Researcher: The target is a heavy-metal-associated domain-containing protein from Blautia sp.

Target sequence: NKTLVKVTVNVEGMMCGHCEAHVNKAIQAAFGAEDVVSSHENGTTVFSVPEKVDEAKVEEVIKEAGYEFKGITQE

Starting antibody Fv, with heavy (HC) and light (LC) chains each numbered sequentially: VH: QVQLVQSGAEVKKPGASVKVSCKASGYTFLRYDVHWVRQAPGQGLEWMGETLTAPGVETYNEKFKGKATMTRDTSTSTAYMELSSLRSEDTAVYYCTIRNRRRKELDYWGQGTLVTVSS VL: DIVMTQTPLSLSVTPGQPASISCRSSQSLLASDGDTLLEWYLQKPGQSPKLLIYKLSNLASGVPDRFSGSGSGTDFTLKISRVEAEDVGVYYCFQSYDLPSTFGQGTKLEIK

Modeller: All structures and outcomes here are computed predictions rather than measurements.

Researcher: What happens with HC D33L in CDR-H1, HC L52Q in CDR-H2 and LC Y97H in CDR-L3?

Modeller: Computed binding goes down, so the starting design remains the running best. Neither it nor the mutant has a reliable placement on the target, leaving no contacts to explain the difference.

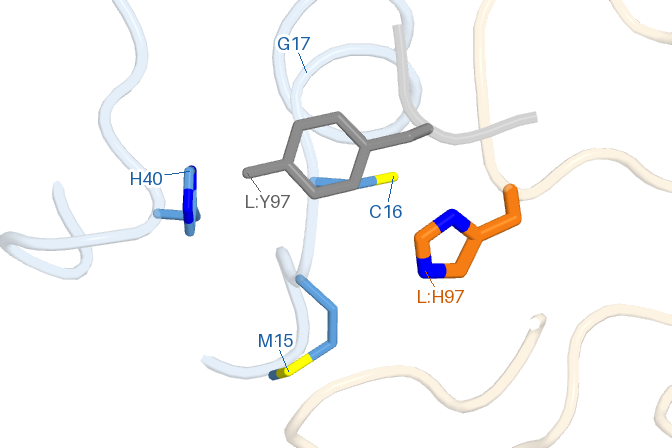
LC Y97H is shown with target Met15, Cys16 and His40, the old side chain in gray, the new in orange and target residues in blue. Here and below, any dashes link polar atoms that lie close in one sampled model; a bond that most other predictions lack is treated as absent in the text.

Researcher: What about HC L52M with LC S96G in CDR-L3?

Modeller: The pair is predicted to strengthen binding and becomes the running best. A defined binding mode emerges, with HC Met52 against target His22 and the LC Gly96 backbone hydrogen-bonded to target His18. Flexible methionine may fit around the histidine ring, while glycine may let its loop adjust.

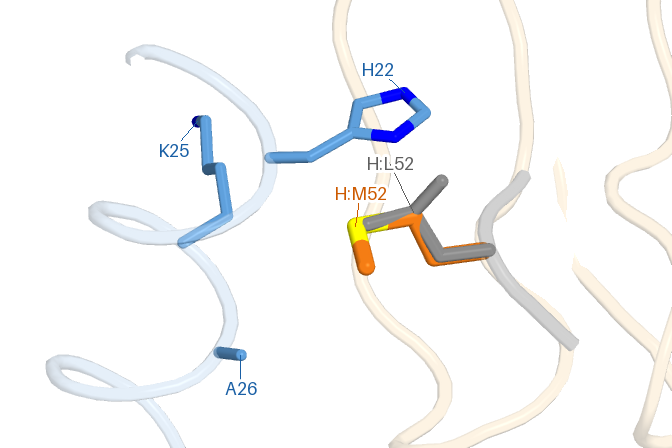
HC L52M is shown with target His22, Lys25 and Ala26.

Researcher: And HC V57W in CDR-H2, LC D33V in CDR-L1 and LC Y97M?

Modeller: That combination is computed to be unfavorable and is dropped. In the running best, HC Val57 touches target Lys25 and LC Asp33 touches target Met15. LC Tyr97 rests against target Cys16 and makes backbone-to-backbone hydrogen bonds with target Gly17 and His18. The mutant cannot be placed reliably, so which contact suffers is unclear.

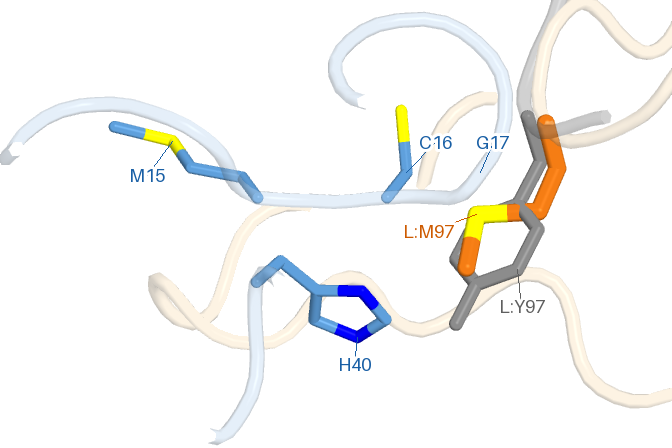
LC Y97M is overlaid on the earlier design's pose, with target Cys16, Gly17 and His40.

Researcher: How do HC P55L in CDR-H2 and LC S101L in CDR-L3 fare?

Modeller: Computed binding goes up, and both carry forward. HC Pro55 touches target Ala29, whereas leucine reaches target Ala26, Glu64 and Ala65, a helical patch whose alanines plausibly suit a nonpolar partner. LC Leu101 meets target His18, where serine has no lasting contact. The gain comes despite losing backbone hydrogen bonds from HC Glu58 to target Lys25 and from LC Gly96 to target His18.

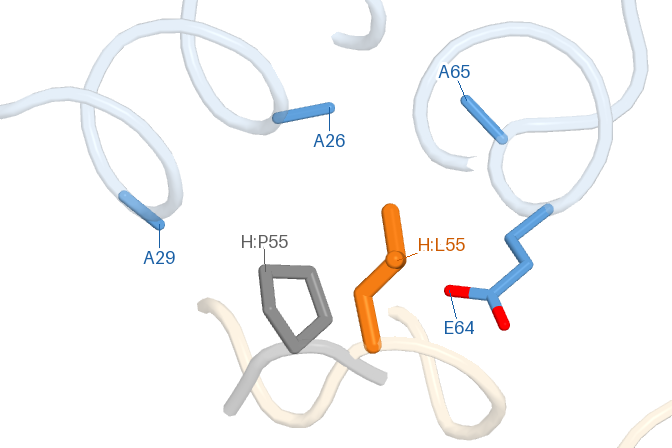
HC P55L is shown with target Ala26, Ala29, Glu64 and Ala65.

Researcher: What of HC R99N in CDR-H3, LC L37W in CDR-L1 and LC L99W in CDR-L3?

Modeller: They are predicted to diminish binding, so the running best stands. LC Leu37 fits against target Cys16, and LC Leu99 against target His18 and Ala21, but the tryptophans only graze those partners, perhaps being too bulky to settle. LC Ser32 also loses its packing with target Met15, although LC Asp98 gains contact with target Gly17. Neither residue at HC 99 engages the target steadily.

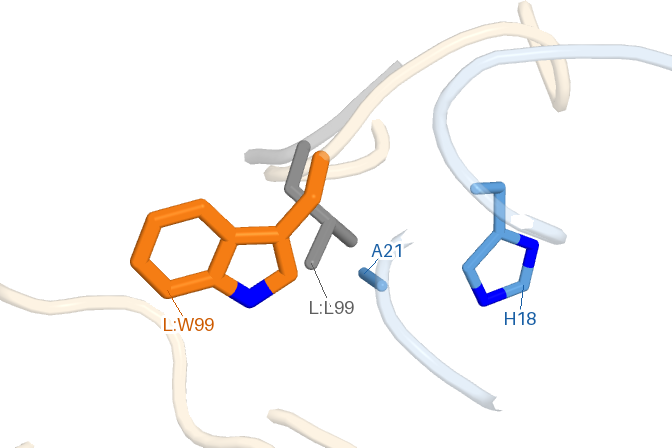
LC L99W is shown with target His18 and Ala21.

Researcher: What do HC E50Y and HC L55T, both in CDR-H2, do?

Modeller: They are predicted to be severely damaging and are discarded. HC Glu50 lies against target His18 and His22 and hydrogen-bonds to both, which tyrosine probably cannot reproduce without a carboxylate. Threonine is shorter and more polar than HC Leu55 and may cover its alanine patch poorly. Both reasons are inferences, since the mutant has no dependable pose.

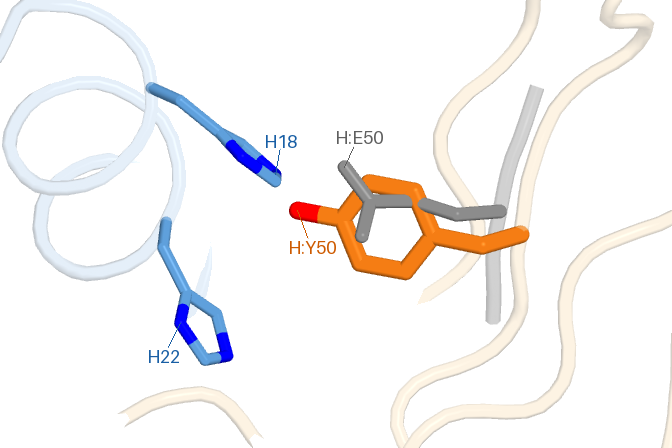
HC E50Y is shown with target His18 and His22.

Researcher: And LC A31F and LC S32Q in CDR-L1, together with LC L99H?

Modeller: Computed binding goes down sharply, and none is kept. LC Ala31 and Ser32 both touch target Met15, and the serine hydrogen-bonds to its backbone through both main chain and side chain. Larger residues may crowd this close approach, while histidine makes the LC Leu99 contact site more polar. The mutant's placement is too uncertain to check either idea.

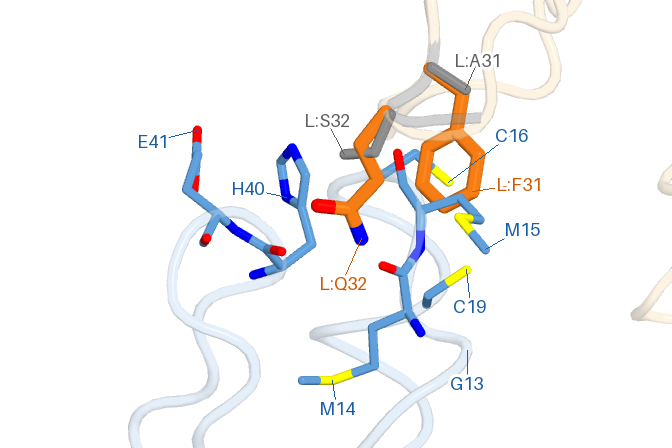
LC S32Q and LC A31F are overlaid on the earlier design's pose, with target Met14, Met15, Cys16 and His40.

Researcher: What about the reversion HC L55P, with HC R101V in CDR-H3?

Modeller: This mutant is predicted to weaken binding and is set aside. Proline gives up leucine's contacts with target Ala26, Glu64 and Ala65 and only brushes target Ala29, consistent with leucine's reach being useful. Valine loses the faint contact of HC Arg101 with target Ala65, and LC Ser32 no longer nestles against target Met15.

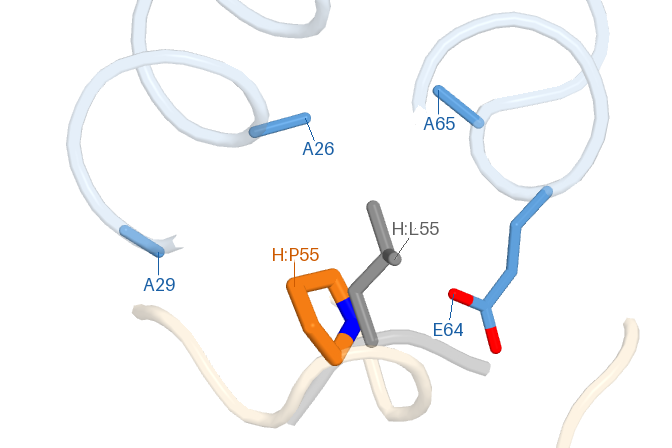
HC L55P is shown with target Ala26, Ala29, Glu64 and Ala65.

Researcher: How does the mutant with HC V57L, HC R101M and, in CDR-L3, LC D98N compare?

Modeller: It is predicted to boost binding and becomes the running best. HC Leu57 keeps valine's contact with target Lys25 and adds target Ala29. HC Met101 settles against target His18, Cys19 and His22. LC Asn98 hydrogen-bonds to the backbone of target Gly17, which aspartate only skims, perhaps because an amide can donate a hydrogen bond.

Elsewhere, HC Glu58 regains its bond to target Lys25 and LC Tyr97 gains one to target His40, while HC Leu55 loses target Ala26. No single mutation can take the credit.

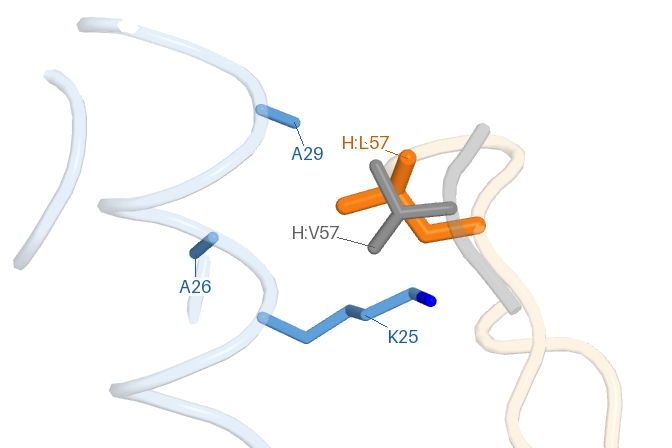
HC V57L is shown with target Lys25, Ala26 and Ala29.

Researcher: What follows from HC K104M in CDR-H3 and LC L99F?

Modeller: The pair is computed to be unfavorable, leaving the running best unchanged. HC 104 makes only glancing contacts either way. LC Phe99 keeps leucine's partners and adds target His22, but target His18 loses its hydrogen bond with HC Glu50 and its contact with LC Leu101. Packing between LC Ser32 and target Met15 also goes. The ring may gain its contact at its neighbors' expense.

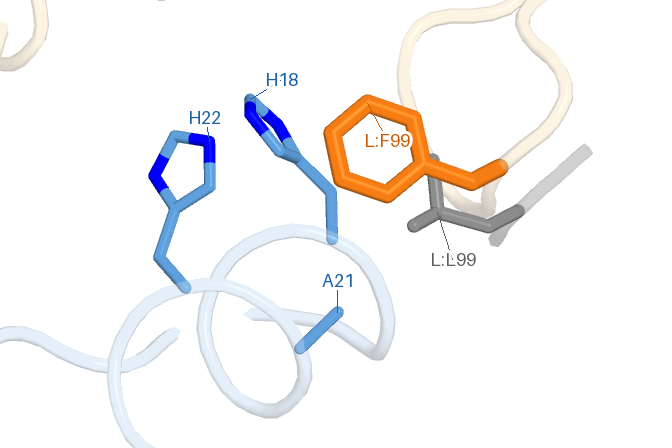
LC L99F is shown with target His18, Ala21 and His22.

Researcher: And HC A54H in CDR-H2, with the reversion HC M101R?

Modeller: Together they are predicted to be advantageous, giving a new running best. HC Ala54 scarcely reaches target Glu64, whereas the longer, polar histidine hydrogen-bonds to its backbone. HC Arg101 gives up methionine's contacts and finds no steady partner. The new bond may outweigh that loss, though the two effects cannot be separated.

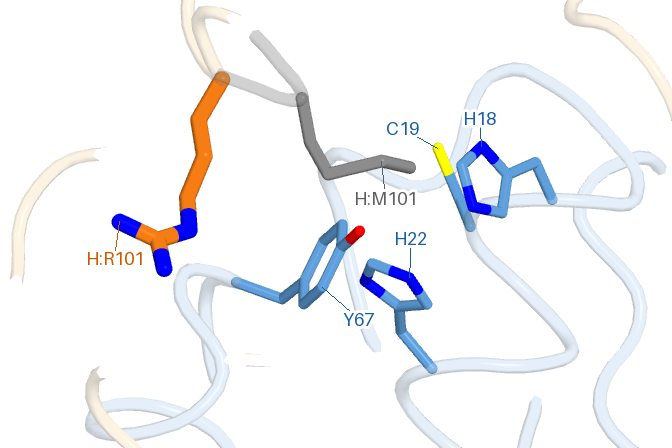
HC M101R is shown with target His18, Cys19, His22 and Tyr67.

Researcher: What happens with LC Y97N and LC L101I?

Modeller: They are predicted to weaken binding greatly and are not kept. LC Asn97 preserves tyrosine's backbone bonds and its contact with target Cys16, but loses the hydrogen bond to target His40, probably for lack of reach. Isoleucine, branched nearer the backbone than leucine, only grazes target His18. Hydrogen bonds gained from LC Ser32 to target Met15 and from LC Gly96 to target His18 do not compensate.

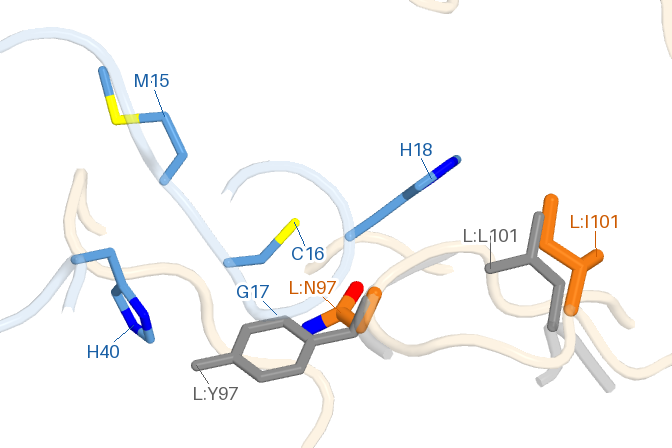
LC Y97N and LC L101I are shown with target Cys16, Gly17, His18 and His40.

Researcher: How about HC L55R with LC A31V?

Modeller: Computed binding goes down steeply, so the running best holds. Arginine puts a charge where HC Leu55 meets target Glu64 and Ala65, and valine adds bulk where LC Ala31 meets target Met15. Either might spoil the fit, but without a trustworthy pose the cause stays open.

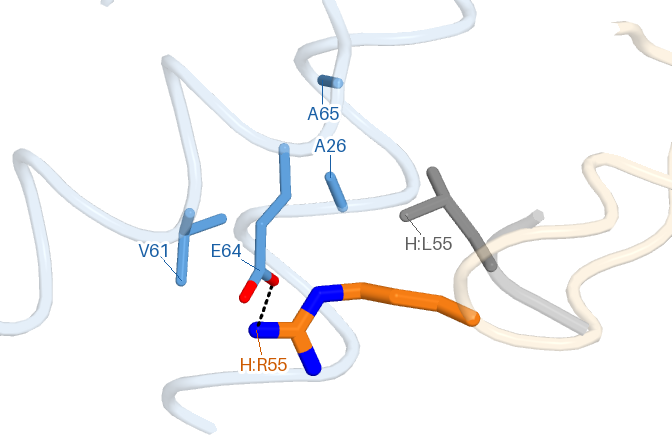
HC L55R is shown with target Ala26, Val61, Glu64 and Ala65.

Researcher: What do LC S32Y, LC G96E and LC L101F do?

Modeller: They are computed to be strongly unfavorable and are dropped. LC Tyr32 keeps serine's contacts with target Met15 and adds target His40. LC Glu96, like glycine, only brushes target Cys16 and His18, and LC Phe101 still meets target His18. HC Glu50 loses its packing against that histidine, but the contacts hardly explain so large a decline.

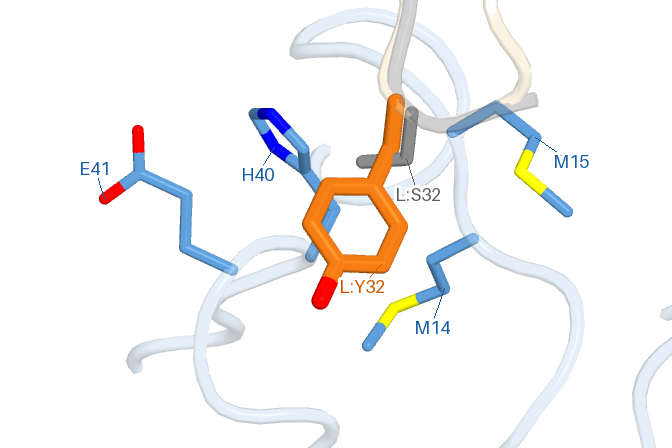
LC S32Y is shown with target Met14, Met15, His40 and Glu41.

Researcher: And LC S32Y with LC D33E and LC L37V?

Modeller: This mutant is predicted to diminish binding greatly and is discarded. LC Tyr32 retains the backbone bond to target Met15 but leans against target His40 and Glu41 instead. LC Glu33 loses aspartate's contact with target Met15, and the shorter LC Val37 loses target Cys16. Across the interface, HC His54 loses its bond to target Glu64, and HC Leu55 trades target Glu64 and Ala65 for Ala26, suggesting that the antibody shifts.

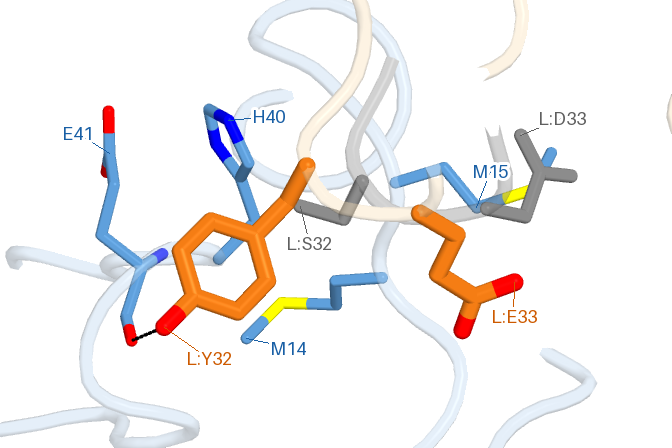
LC S32Y and LC D33E are shown with target Met15, His40 and Glu41.

Researcher: Which design is best overall?

Modeller: It carries HC L52M, A54H, P55L and V57L, plus LC S96G, D98N and S101L. Its computed binding is far better than the start's, and its interface is confidently predicted.

Final sequence: VH: QVQLVQSGAEVKKPGASVKVSCKASGYTFLRYDVHWVRQAPGQGLEWMGETMTHLGLETYNEKFKGKATMTRDTSTSTAYMELSSLRSEDTAVYYCTIRNRRRKELDYWGQGTLVTVSS VL: DIVMTQTPLSLSVTPGQPASISCRSSQSLLASDGDTLLEWYLQKPGQSPKLLIYKLSNLASGVPDRFSGSGSGTDFTLKISRVEAEDVGVYYCFQGYNLPLTFGQGTKLEIK

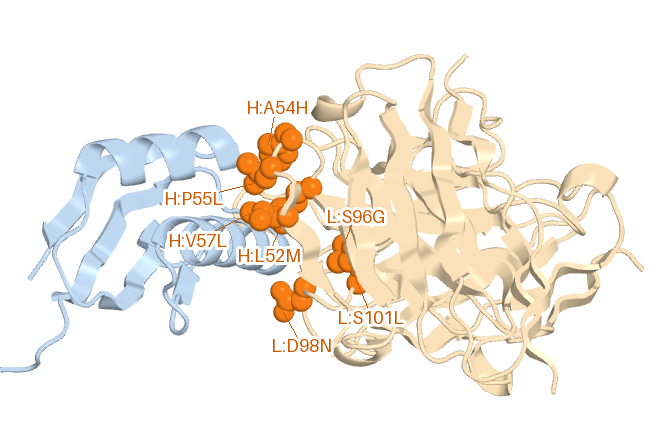
The whole final complex is shown with the target pale blue, the binder pale orange and side chains that differ from the start as orange spheres.

Researcher: What does this target want from a binder?

Modeller: The predictions favor a carboxylate at HC 50 bridging target His18 and His22, surrounded by nonaromatic, nonpolar side chains: HC Met52, LC Leu99 and LC Leu101. Along the target's helices, they favor leucines at HC 55 and 57, with histidine at HC 54 bonding to the backbone of target Glu64.

Around target Met15 to Gly17, they favor compact LC Ala31, Ser32 and Asp33, leucine's reach at LC 37, and an amide at LC 98. Beside flexible LC Gly96, LC Tyr97 combines backbone bonds with a side chain long enough for target His40.

They disfavor extra bulk at LC 31 and 32, rings at LC 99, replacing HC Glu50 or LC Tyr97, and proline or polar residues at HC 55. Because every mutant combines mutations, each of these preferences is an inference.